Scientist: The target is a BRO-N domain-containing protein from Bilophila, possibly a single domain of it.

Target sequence: MQNIMKFENHPVRMWQDDKGELVIVAKDVAEALGYSESAISQVTNLFQSVPSEWKGLKPIKTLRRGQQGVLTLTEQGLYFFLGRSDKPAALPFQKWLAGEVLPSIRKTGGYGVPEKTTPWISPAELEKLIADKVMDTVFRYRDSIADTAQGVKALEATRPVPPAEPTEREILEQCIREYVAEVGAAHDVATARDEHKPIVNPNMARGNVLLNITHFSEWFGAHKAASRLRIFTTQALSGALRRMHCRKVNLAYLRPDGGKSSFSLYVTNIHS

Starting binder: MDGFKWTYRDNGDNIIFEFELDDPKDKIIEVEHYTETEEGLEMLPIKKQKIKGNKAIVEVEKSKDVIIFLTIEE

Computed backbone of the complex, before any changes:
């Protein structure tokens, strides 16, 4: 079944298929790049050079003719076309890909990582980075989708909103803020261990709060939210943090004297 | 009781870590190397790494404090 994320009044329609792969309307790409109405009327010819495995036909419904097939591109088809296009709007993508991305991969084995690290960007992260750069380039010369979306959000913000009961996530986010405010944050691992504090360091997790589950559960167990949420074990608290999309990190610390320390931390989305 | 165990050996210039998560269904998806300085944490390179499922082997150059972060998918 189509899971369409439509962009009303957007120059480029796109959605994810049932496998999570991007589907992009080819005509909309051509319009955004500035191809003529004549070239766009012959969209199959315009995209003729794109390999067949990177394009296809997808049905859309019209008011008077039922379903029609429209030419679509895969993500790979989009990149291929952008790389070959002679339109000025494609040049920033071409310069970025050929001038920065590919040379970095050849020289260092990656792109977007610090020179002193070796972890590869995941395929999904790389895919998103490239898509964001391409869409930013494509939309540079068009009215912003955000103008329409911001107008709707501003209108809704002025409506009365019924009171809502706080969710588990909202209660826990407040608890984490209370915890950091009450016990303070440590800038380094040794202080956090010795003083039982969360870690906040701009060089770690972009400055987000890192929680030691043992220390946080000790504090949380005395907090009224424990009974309110019915969270009575460290394991249950860890489960709740995972439901809030906190990421688990295990830290191994080897001191110069050979002493070993280990911690399990959760990276929150809370910036202090 | 941190949910993982690890050992290390010192080969003179480098330290080689071996990590194993207690739950074999959990995965190590990323490793990072840091040292503590008076100005805070400094990220350092990893010389060699091999990550397979719940296990990892990580080799780093010796430094004053050696901190390894393992990002876990449960």
């Amino acid at each position: 079944m189509q899971n369409i994320m439509k962009f009303e009044n957007h120059p480029v329609r796109m959605w994810q298929d049932d496998k999570g792969e991007l589907v992009i309307v080819a005509k909309d790409v051509a319009e955004a790049l500035g191809y003529s109405e004549s070239a766009i009327s012959q969209v199959t010819n315009l995209f003729q050079s794109v390999p067949s495995e990177w394009k296809g036909l997808k049905p859309i419904k019209t008011l008077r003719r039922g379903q029609q097939g429209v030419l679509t591109l895969t993500e790979q088809g989009l990149y291929f076309f952008l790389g070959r296009s002679d339109k000025p709007a494609a040049l920033p993508f071409q310069k970025w890909l050929a001038g920065e991305v590919l040379p970095s991969i050849r020289k260092t084995g990656g792109y977007g990582v610090p020179e002193k690290t070796t972890p590869w960007i995941s395929p999904a992260e790389l895919e998103k980075l490239i898509a964001d750069k391409v869409m930013d380039t494509v939309f540079r010369y068009r009215d912003s989708i955000a103008d329409t979306a911001q107008g709707v959000k501003a209108l809704e913000a002025t409506r009365p909103v019924p009171p809502a009961e706080p969710t588990e996530r909202e209660i826990l986010e407040q608890c984490i803020r209370e915890y950091v405010a009450e016990v303070g944050a440590a800038h380094d691992v040794a202080t956090a261990r010795d003083e039982h504090k969360p870690i906040v360091n701009p060089n770690m997790a972009r400055g987000n709060v890192l929680l030691n589950i043992t220390h946080f559960s000790e504090w949380f167990g005395a907090h009224k939210a424990a009974s309110r949420l019915r969270i009575f074990t460290t394991q249950a608290l860890s489960g709740a943090l995972r439901r809030m999309h906190c990421r688990k990190v295990n830290l191994a610390y080897l001191r110069p004297d050979g002493g070993k320390s280990s911690f399990s931390l959760y990276v929150t989305n809370i910036h202090s | 009781m941190d949910g993982f165990k690890w050992t290390y050996r010192d080969n003179g210039d480098n330290i080689i870590f071996e990590f194993e998560l207690d739950d074999p269904k959990d995965k190590i998806i990323e490793v990072e190397h840091y040292t503590e300085t008076e100005e805070g944490l400094e990220m350092l390179p990893i010389k060699k790494q091999k990550i397979k499922g719940n296990k990892a082997i990580v080799e780093v150059e010796k430094s004053k404090d050696v901190i390894i972060f393992l990002t876990i998918e449960e």

Colleague: All structures and binding effects here are predicted by computation, not measured in a laboratory.

Scientist: What happens with the binder replacements glycine 40 to leucine, phenylalanine 69 to tryptophan and leucine 70 to glutamine?

Colleague: The variant is predicted to bind far worse, with no reliable placement on the target. In the starting design, our baseline, Gly40 only grazes the target, but Phe69 nestles against the target's Met204, Leu210, Val249 and Leu251, and Leu70 pairs backbones with its Asn250. Tryptophan may crowd that hydrophobic patch, though no single replacement can be blamed.

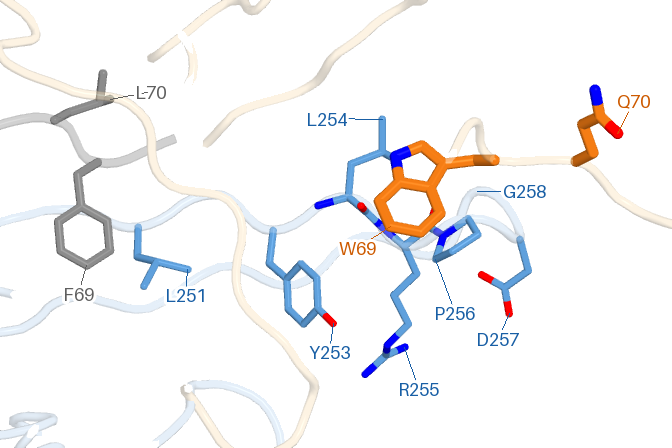
Phenylalanine 69 to tryptophan and leucine 70 to glutamine near the target's Leu251 and Tyr253, with old side chains gray, new ones orange and target residues blue. Only one of the repeated predictions is pictured each time, with dashes for its possible hydrogen bonds; the discussion ignores those that don't recur across predictions.

Scientist: How about tyrosine 8 to isoleucine, methionine 43 to lysine and glutamine 49 to methionine?

Colleague: Predicted binding is about the same, so the baseline stays. Ile8 keeps Tyr8's contact with the target's Leu254 but not its Lys260, and the binder's Trp6 loses a hydrogen bond. Positions 43 and 49 make no lasting contact before or after.

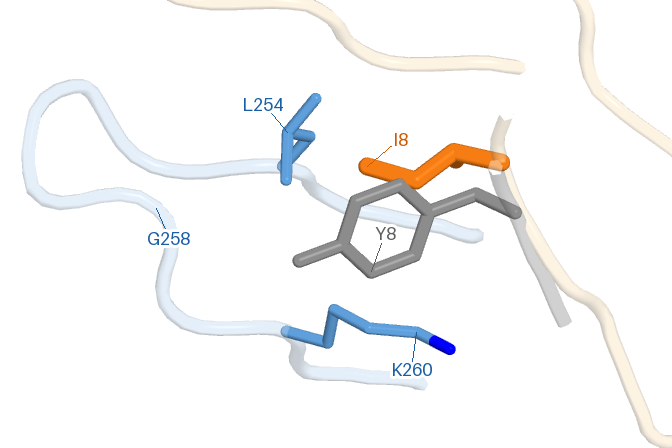
Tyrosine 8 to isoleucine beside the target's Leu254 and Lys260.

Scientist: And tryptophan 6 to valine?

Colleague: It is far inferior by the score, and its position becomes uncertain. Trp6 lies across the target's Ala252, Tyr253, Leu254 and Lys260 and hydrogen-bonds to its Ser262. Valine is probably too small to cover that surface, and its side chain cannot hydrogen-bond.

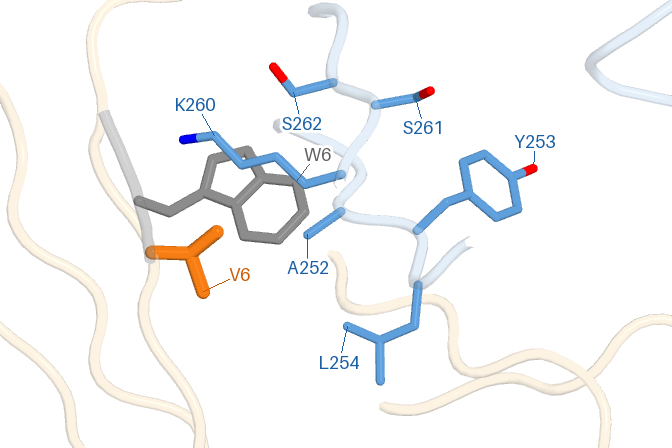
Tryptophan 6 to valine near the target's Ala252, Lys260 and Ser262.

Scientist: What about tyrosine 8 to phenylalanine, isoleucine 68 to tyrosine and phenylalanine 69 to leucine?

Colleague: This variant is predicted to bind far worse, without a dependable pose. Ile68 pairs backbones with the target's Ala252, and Phe69 covers the hydrophobic patch. A bulky tyrosine might disturb the pairing, or leucine might underfill the patch; the loss of Tyr8's hydroxyl is not tested separately.

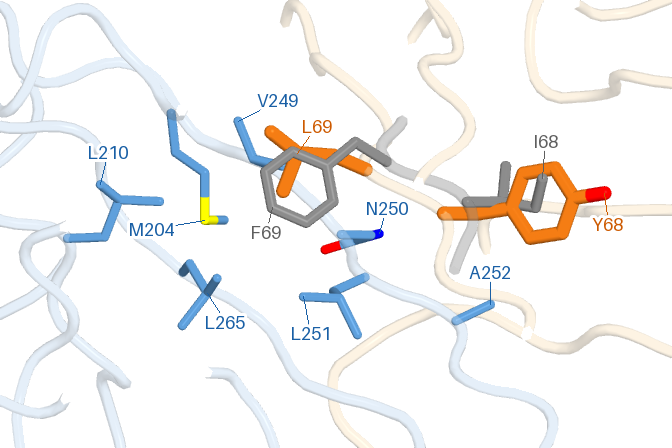
Isoleucine 68 to tyrosine and phenylalanine 69 to leucine near the target's Leu210, Leu251 and Ala252.

Scientist: Take leucine 41 to valine, proline 45 to tryptophan and isoleucine 72 to tryptophan.

Colleague: By the score, that is inferior. The binder sits differently: Ile72 pairs with the target's Lys248, whereas Trp72 pairs with its Asn250, suggesting a slipped strand. Val41 loses Leu41's contacts with the target's Asn203 and Met204, and position 45 still makes no stable contact.

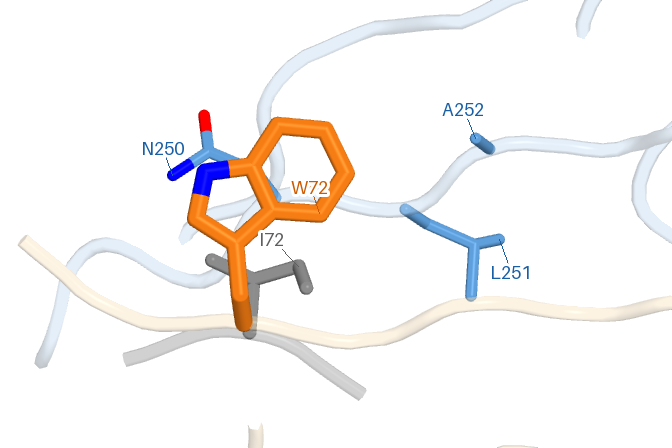
Isoleucine 72 to tryptophan beside the target's Asn250 and Ala252.

Scientist: What comes of glutamate 42 to lysine, isoleucine 46 to arginine and leucine 70 to phenylalanine?

Colleague: Predicted binding is far worse, and no convincing complex emerges. Of the original residues, only Leu70 steadily touches the target, at Asn250. Phenylalanine could disturb that strand pairing, but the added positive charges could also matter.

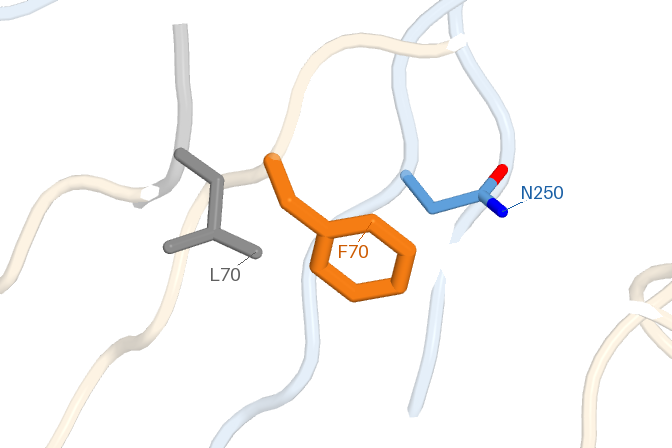
Leucine 70 to phenylalanine beside the target's Asn250.

Scientist: And valine 66 to isoleucine?

Colleague: It is predicted to bind better and becomes the baseline. Both residues pair backbones with the target's Leu254, which loses its contact with the binder's Ile15. Isoleucine suits a strand and adds a little hydrophobic bulk, but the contacts do not explain the gain.

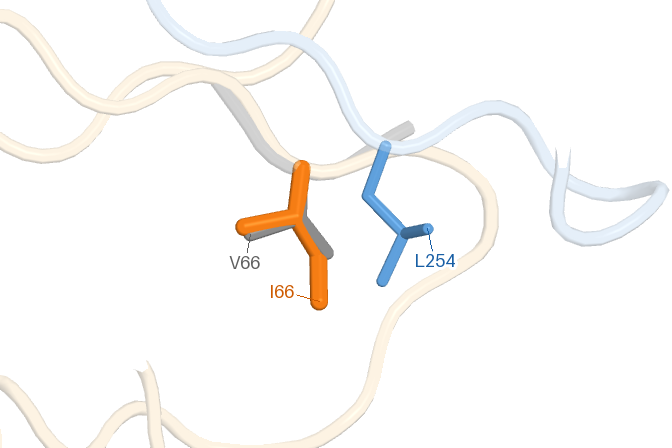
Valine 66 to isoleucine beside the target's Leu254.

Scientist: How does phenylalanine 4 to leucine fare?

Colleague: It is level by the score and is not kept. Phe4 touches the target's Asn250, Ala252 and Ser262; Leu4 retains only Asn250. Small adjustments, including the binder's Trp6 settling against the target's Ser262, may compensate.

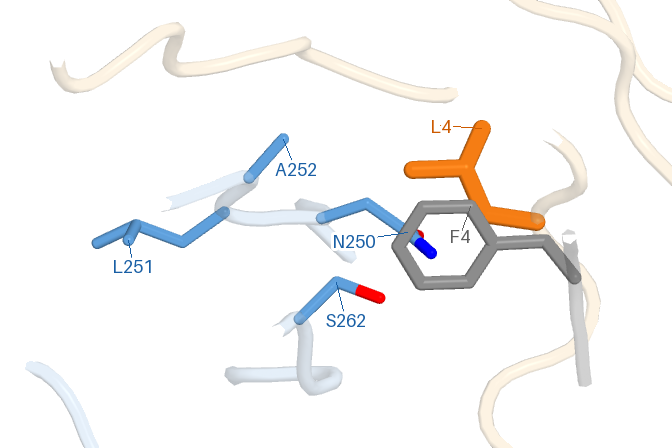
Phenylalanine 4 to leucine near the target's Asn250, Ala252 and Ser262.

Scientist: Consider threonine 7 to glutamate, phenylalanine 19 to tryptophan and glutamate 73 to glutamine.

Colleague: Together they are predicted to bind worse. Glu7 gains a salt bridge to the target's Lys260, and Trp19 spreads from the target's Ala252 onto its Asn250 and Leu251. Position 73 stays uninvolved. However, the binder's Asp2, Phe4 and Trp6 lose some contacts, so the larger ring may displace its neighbours.

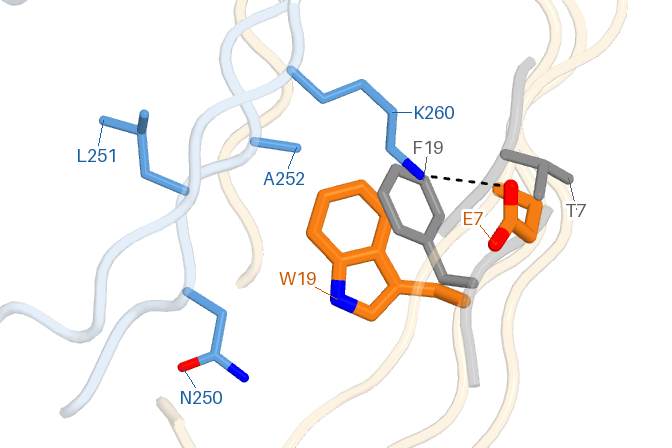
Threonine 7 to glutamate and phenylalanine 19 to tryptophan near the target's Lys260 and Ala252.

Scientist: What about lysine 64 to glutamate, aspartate 65 to tyrosine and isoleucine 67 to valine?

Colleague: This variant is far superior by the score and becomes the baseline. Glu64 rests on the target's Pro256, which Lys64 only brushed. Tyr65 keeps Asp65's contacts with the target's Tyr253 and Pro256 and adds Arg255, while Val67 retains Ile67's partners. The binder shifts, its Glu30 forming a salt bridge with the target's Lys6 and its Tyr34 meeting the target's Pro202. A broad ring plausibly suits this surface, but the credit belongs to the combination.

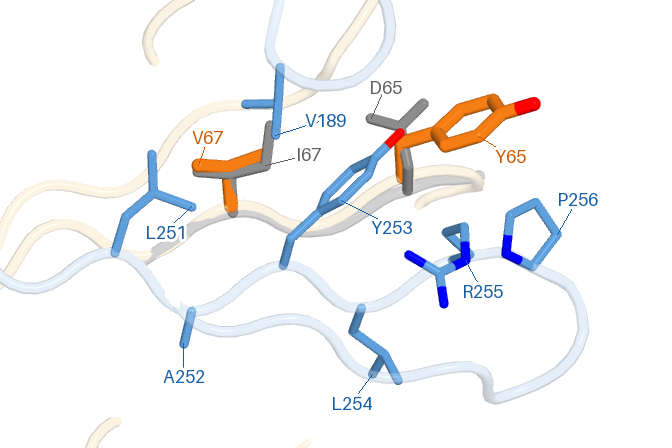
Aspartate 65 to tyrosine and isoleucine 67 to valine near the target's Val189, Tyr253, Arg255 and Pro256.

Scientist: Then threonine 35 to tyrosine, tyrosine 65 to leucine and glutamate 74 to lysine?

Colleague: They are predicted to bind far worse, leaving the placement unresolved. Thr35 has no steady partner, but the variant removes Tyr65's ring and reverses Glu74, which forms a salt bridge with the target's Arg242. Lysine would probably be repelled there and by the target's Lys248.

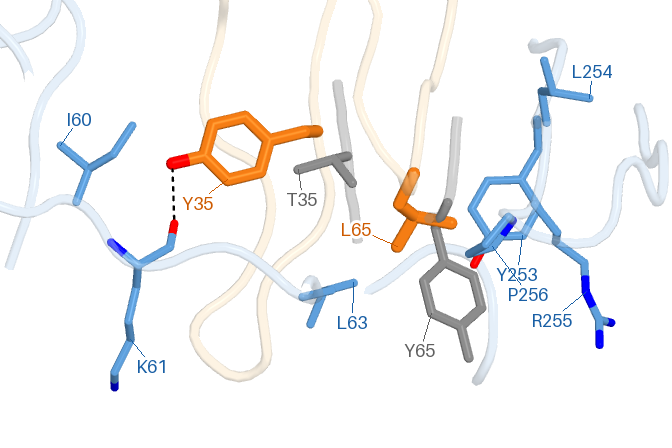
Threonine 35 to tyrosine and tyrosine 65 to leucine, with the target's Tyr253, Arg255 and Pro256.

Scientist: How about tyrosine 34 to serine, glutamate 36 to proline and leucine 41 to arginine?

Colleague: By the score, it is far inferior. In the baseline, Tyr34 and Leu41 touch the target's Pro202, and Glu36 hydrogen-bonds to the backbone of its Val189 and Ala190. The new residues instead face the target's Ile121, Glu125, Leu129 and Asp132. Proline may disrupt the binder's strand, and Arg41's new salt bridge apparently cannot compensate.

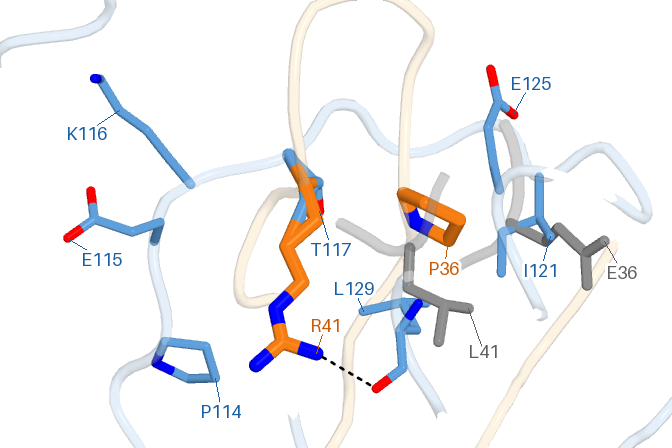
Glutamate 36 to proline and leucine 41 to arginine near the target's Ile121, Glu125 and Leu129.

Scientist: And phenylalanine 4 to tyrosine?

Colleague: Predicted binding is worse. Tyr4 hydrogen-bonds to the backbone of the target's Leu251 but leaves its Ala252, and the binder shifts, losing contact with the target's Asn3 and Lys6. Since leucine is tolerated in an earlier baseline, the trouble may be accommodating the hydroxyl.

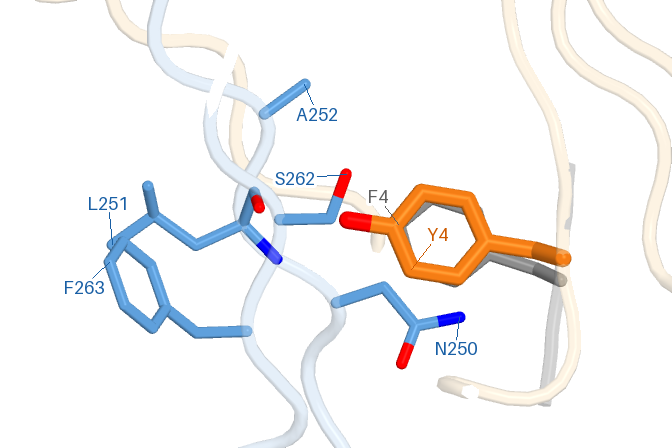
Phenylalanine 4 to tyrosine near the target's Leu251, Ala252 and Ser262.

Scientist: What does glutamate 36 to arginine do?

Colleague: It is predicted to bind far worse. Glu36 sits near the target's like-charged Asp188, yet accepts hydrogen bonds from its Val189 and Ala190 backbone and its Tyr253. Arg36 loses them all and merely skims that aspartate as the binder shifts. Those bonds seem to outweigh the repulsion.

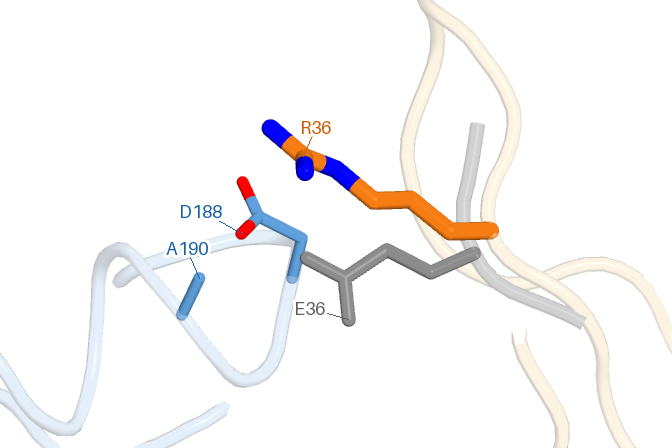
Glutamate 36 to arginine near the target's Asp188 and Ala190.

Scientist: Take glutamate 36 to isoleucine, leucine 41 to tyrosine and isoleucine 72 to methionine.

Colleague: That variant is far inferior by the score. Ile36 touches the target's Tyr253 but makes none of glutamate's hydrogen bonds, again suggesting they matter. Tyr41 trades a backbone bond with the target's His187 for a bond to its Val189, and Met72 loses contact with its Asn250.

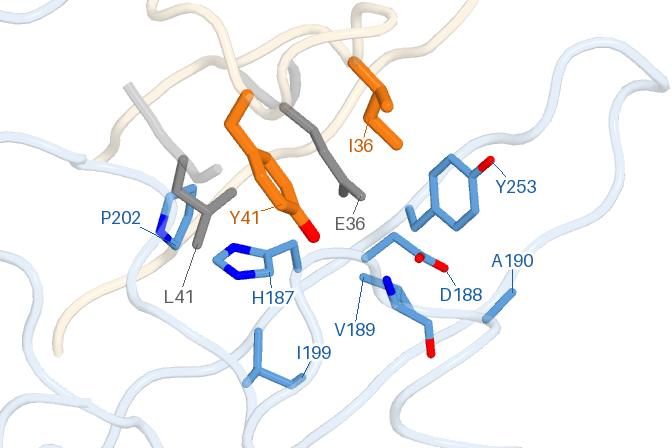
Glutamate 36 to isoleucine and leucine 41 to tyrosine near the target's His187, Val189 and Tyr253.

Scientist: And leucine 41 to asparagine?

Colleague: It is predicted to bind worse. Leu41 pairs backbones with the target's His187 and lies against its Val189 and Pro202; Asn41 keeps only the proline contact, and the binder shifts. A polar amide probably suits these nonpolar neighbours poorly.

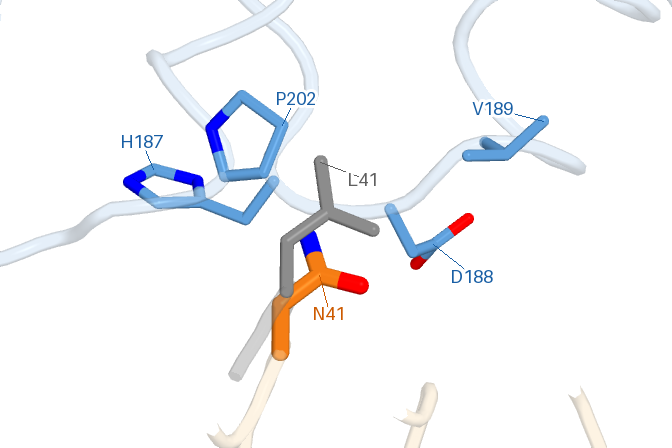
Leucine 41 to asparagine near the target's His187, Val189 and Pro202.

Scientist: Which design comes out best?

Colleague: The one carrying valine 66 to isoleucine, lysine 64 to glutamate, aspartate 65 to tyrosine and isoleucine 67 to valine. It is predicted to bind far better than the start, with a confidently modelled interface.

Final binder: MDGFKWTYRDNGDNIIFEFELDDPKDKIIEVEHYTETEEGLEMLPIKKQKIKGNKAIVEVEKSEYIVIFLTIEE

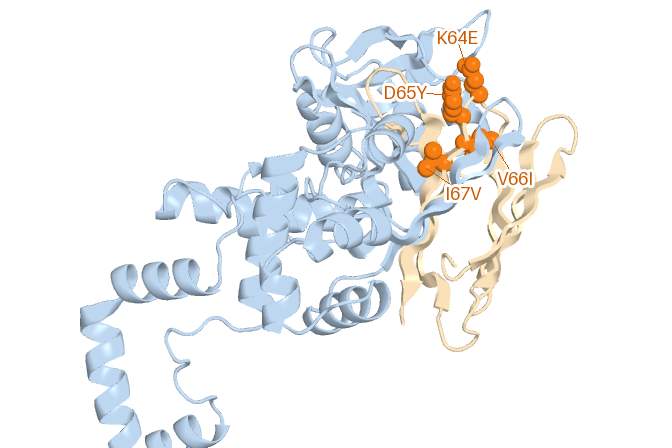
The final complex, with the target pale blue, the binder pale orange and side chains that differ from the start as orange spheres.

Scientist: What does this target want from a binder?

Colleague: The predictions favor a strand whose Ile66, Ile68, Leu70 and Ile72 pair with the target's backbone from Leu254 to Lys248, with Val67 and Phe69 covering the hydrophobic surface alongside. They also favor the binder's large Trp6 ring, nonpolar side chains at positions 4 and 41, and Glu36 as a hydrogen-bond acceptor. Tyr65 with Glu64, and an acidic residue at 74 facing the target's Arg242, look useful, though they are only tested in combinations.

Avoid shrinking the binder's Trp6, adding polar groups at 4 or 41, or reversing Glu36's charge just because an aspartate is nearby. Bulkier rings along the paired strand also appear only in variants predicted to bind worse, so the predictions favor preserving that pairing over adding bulk.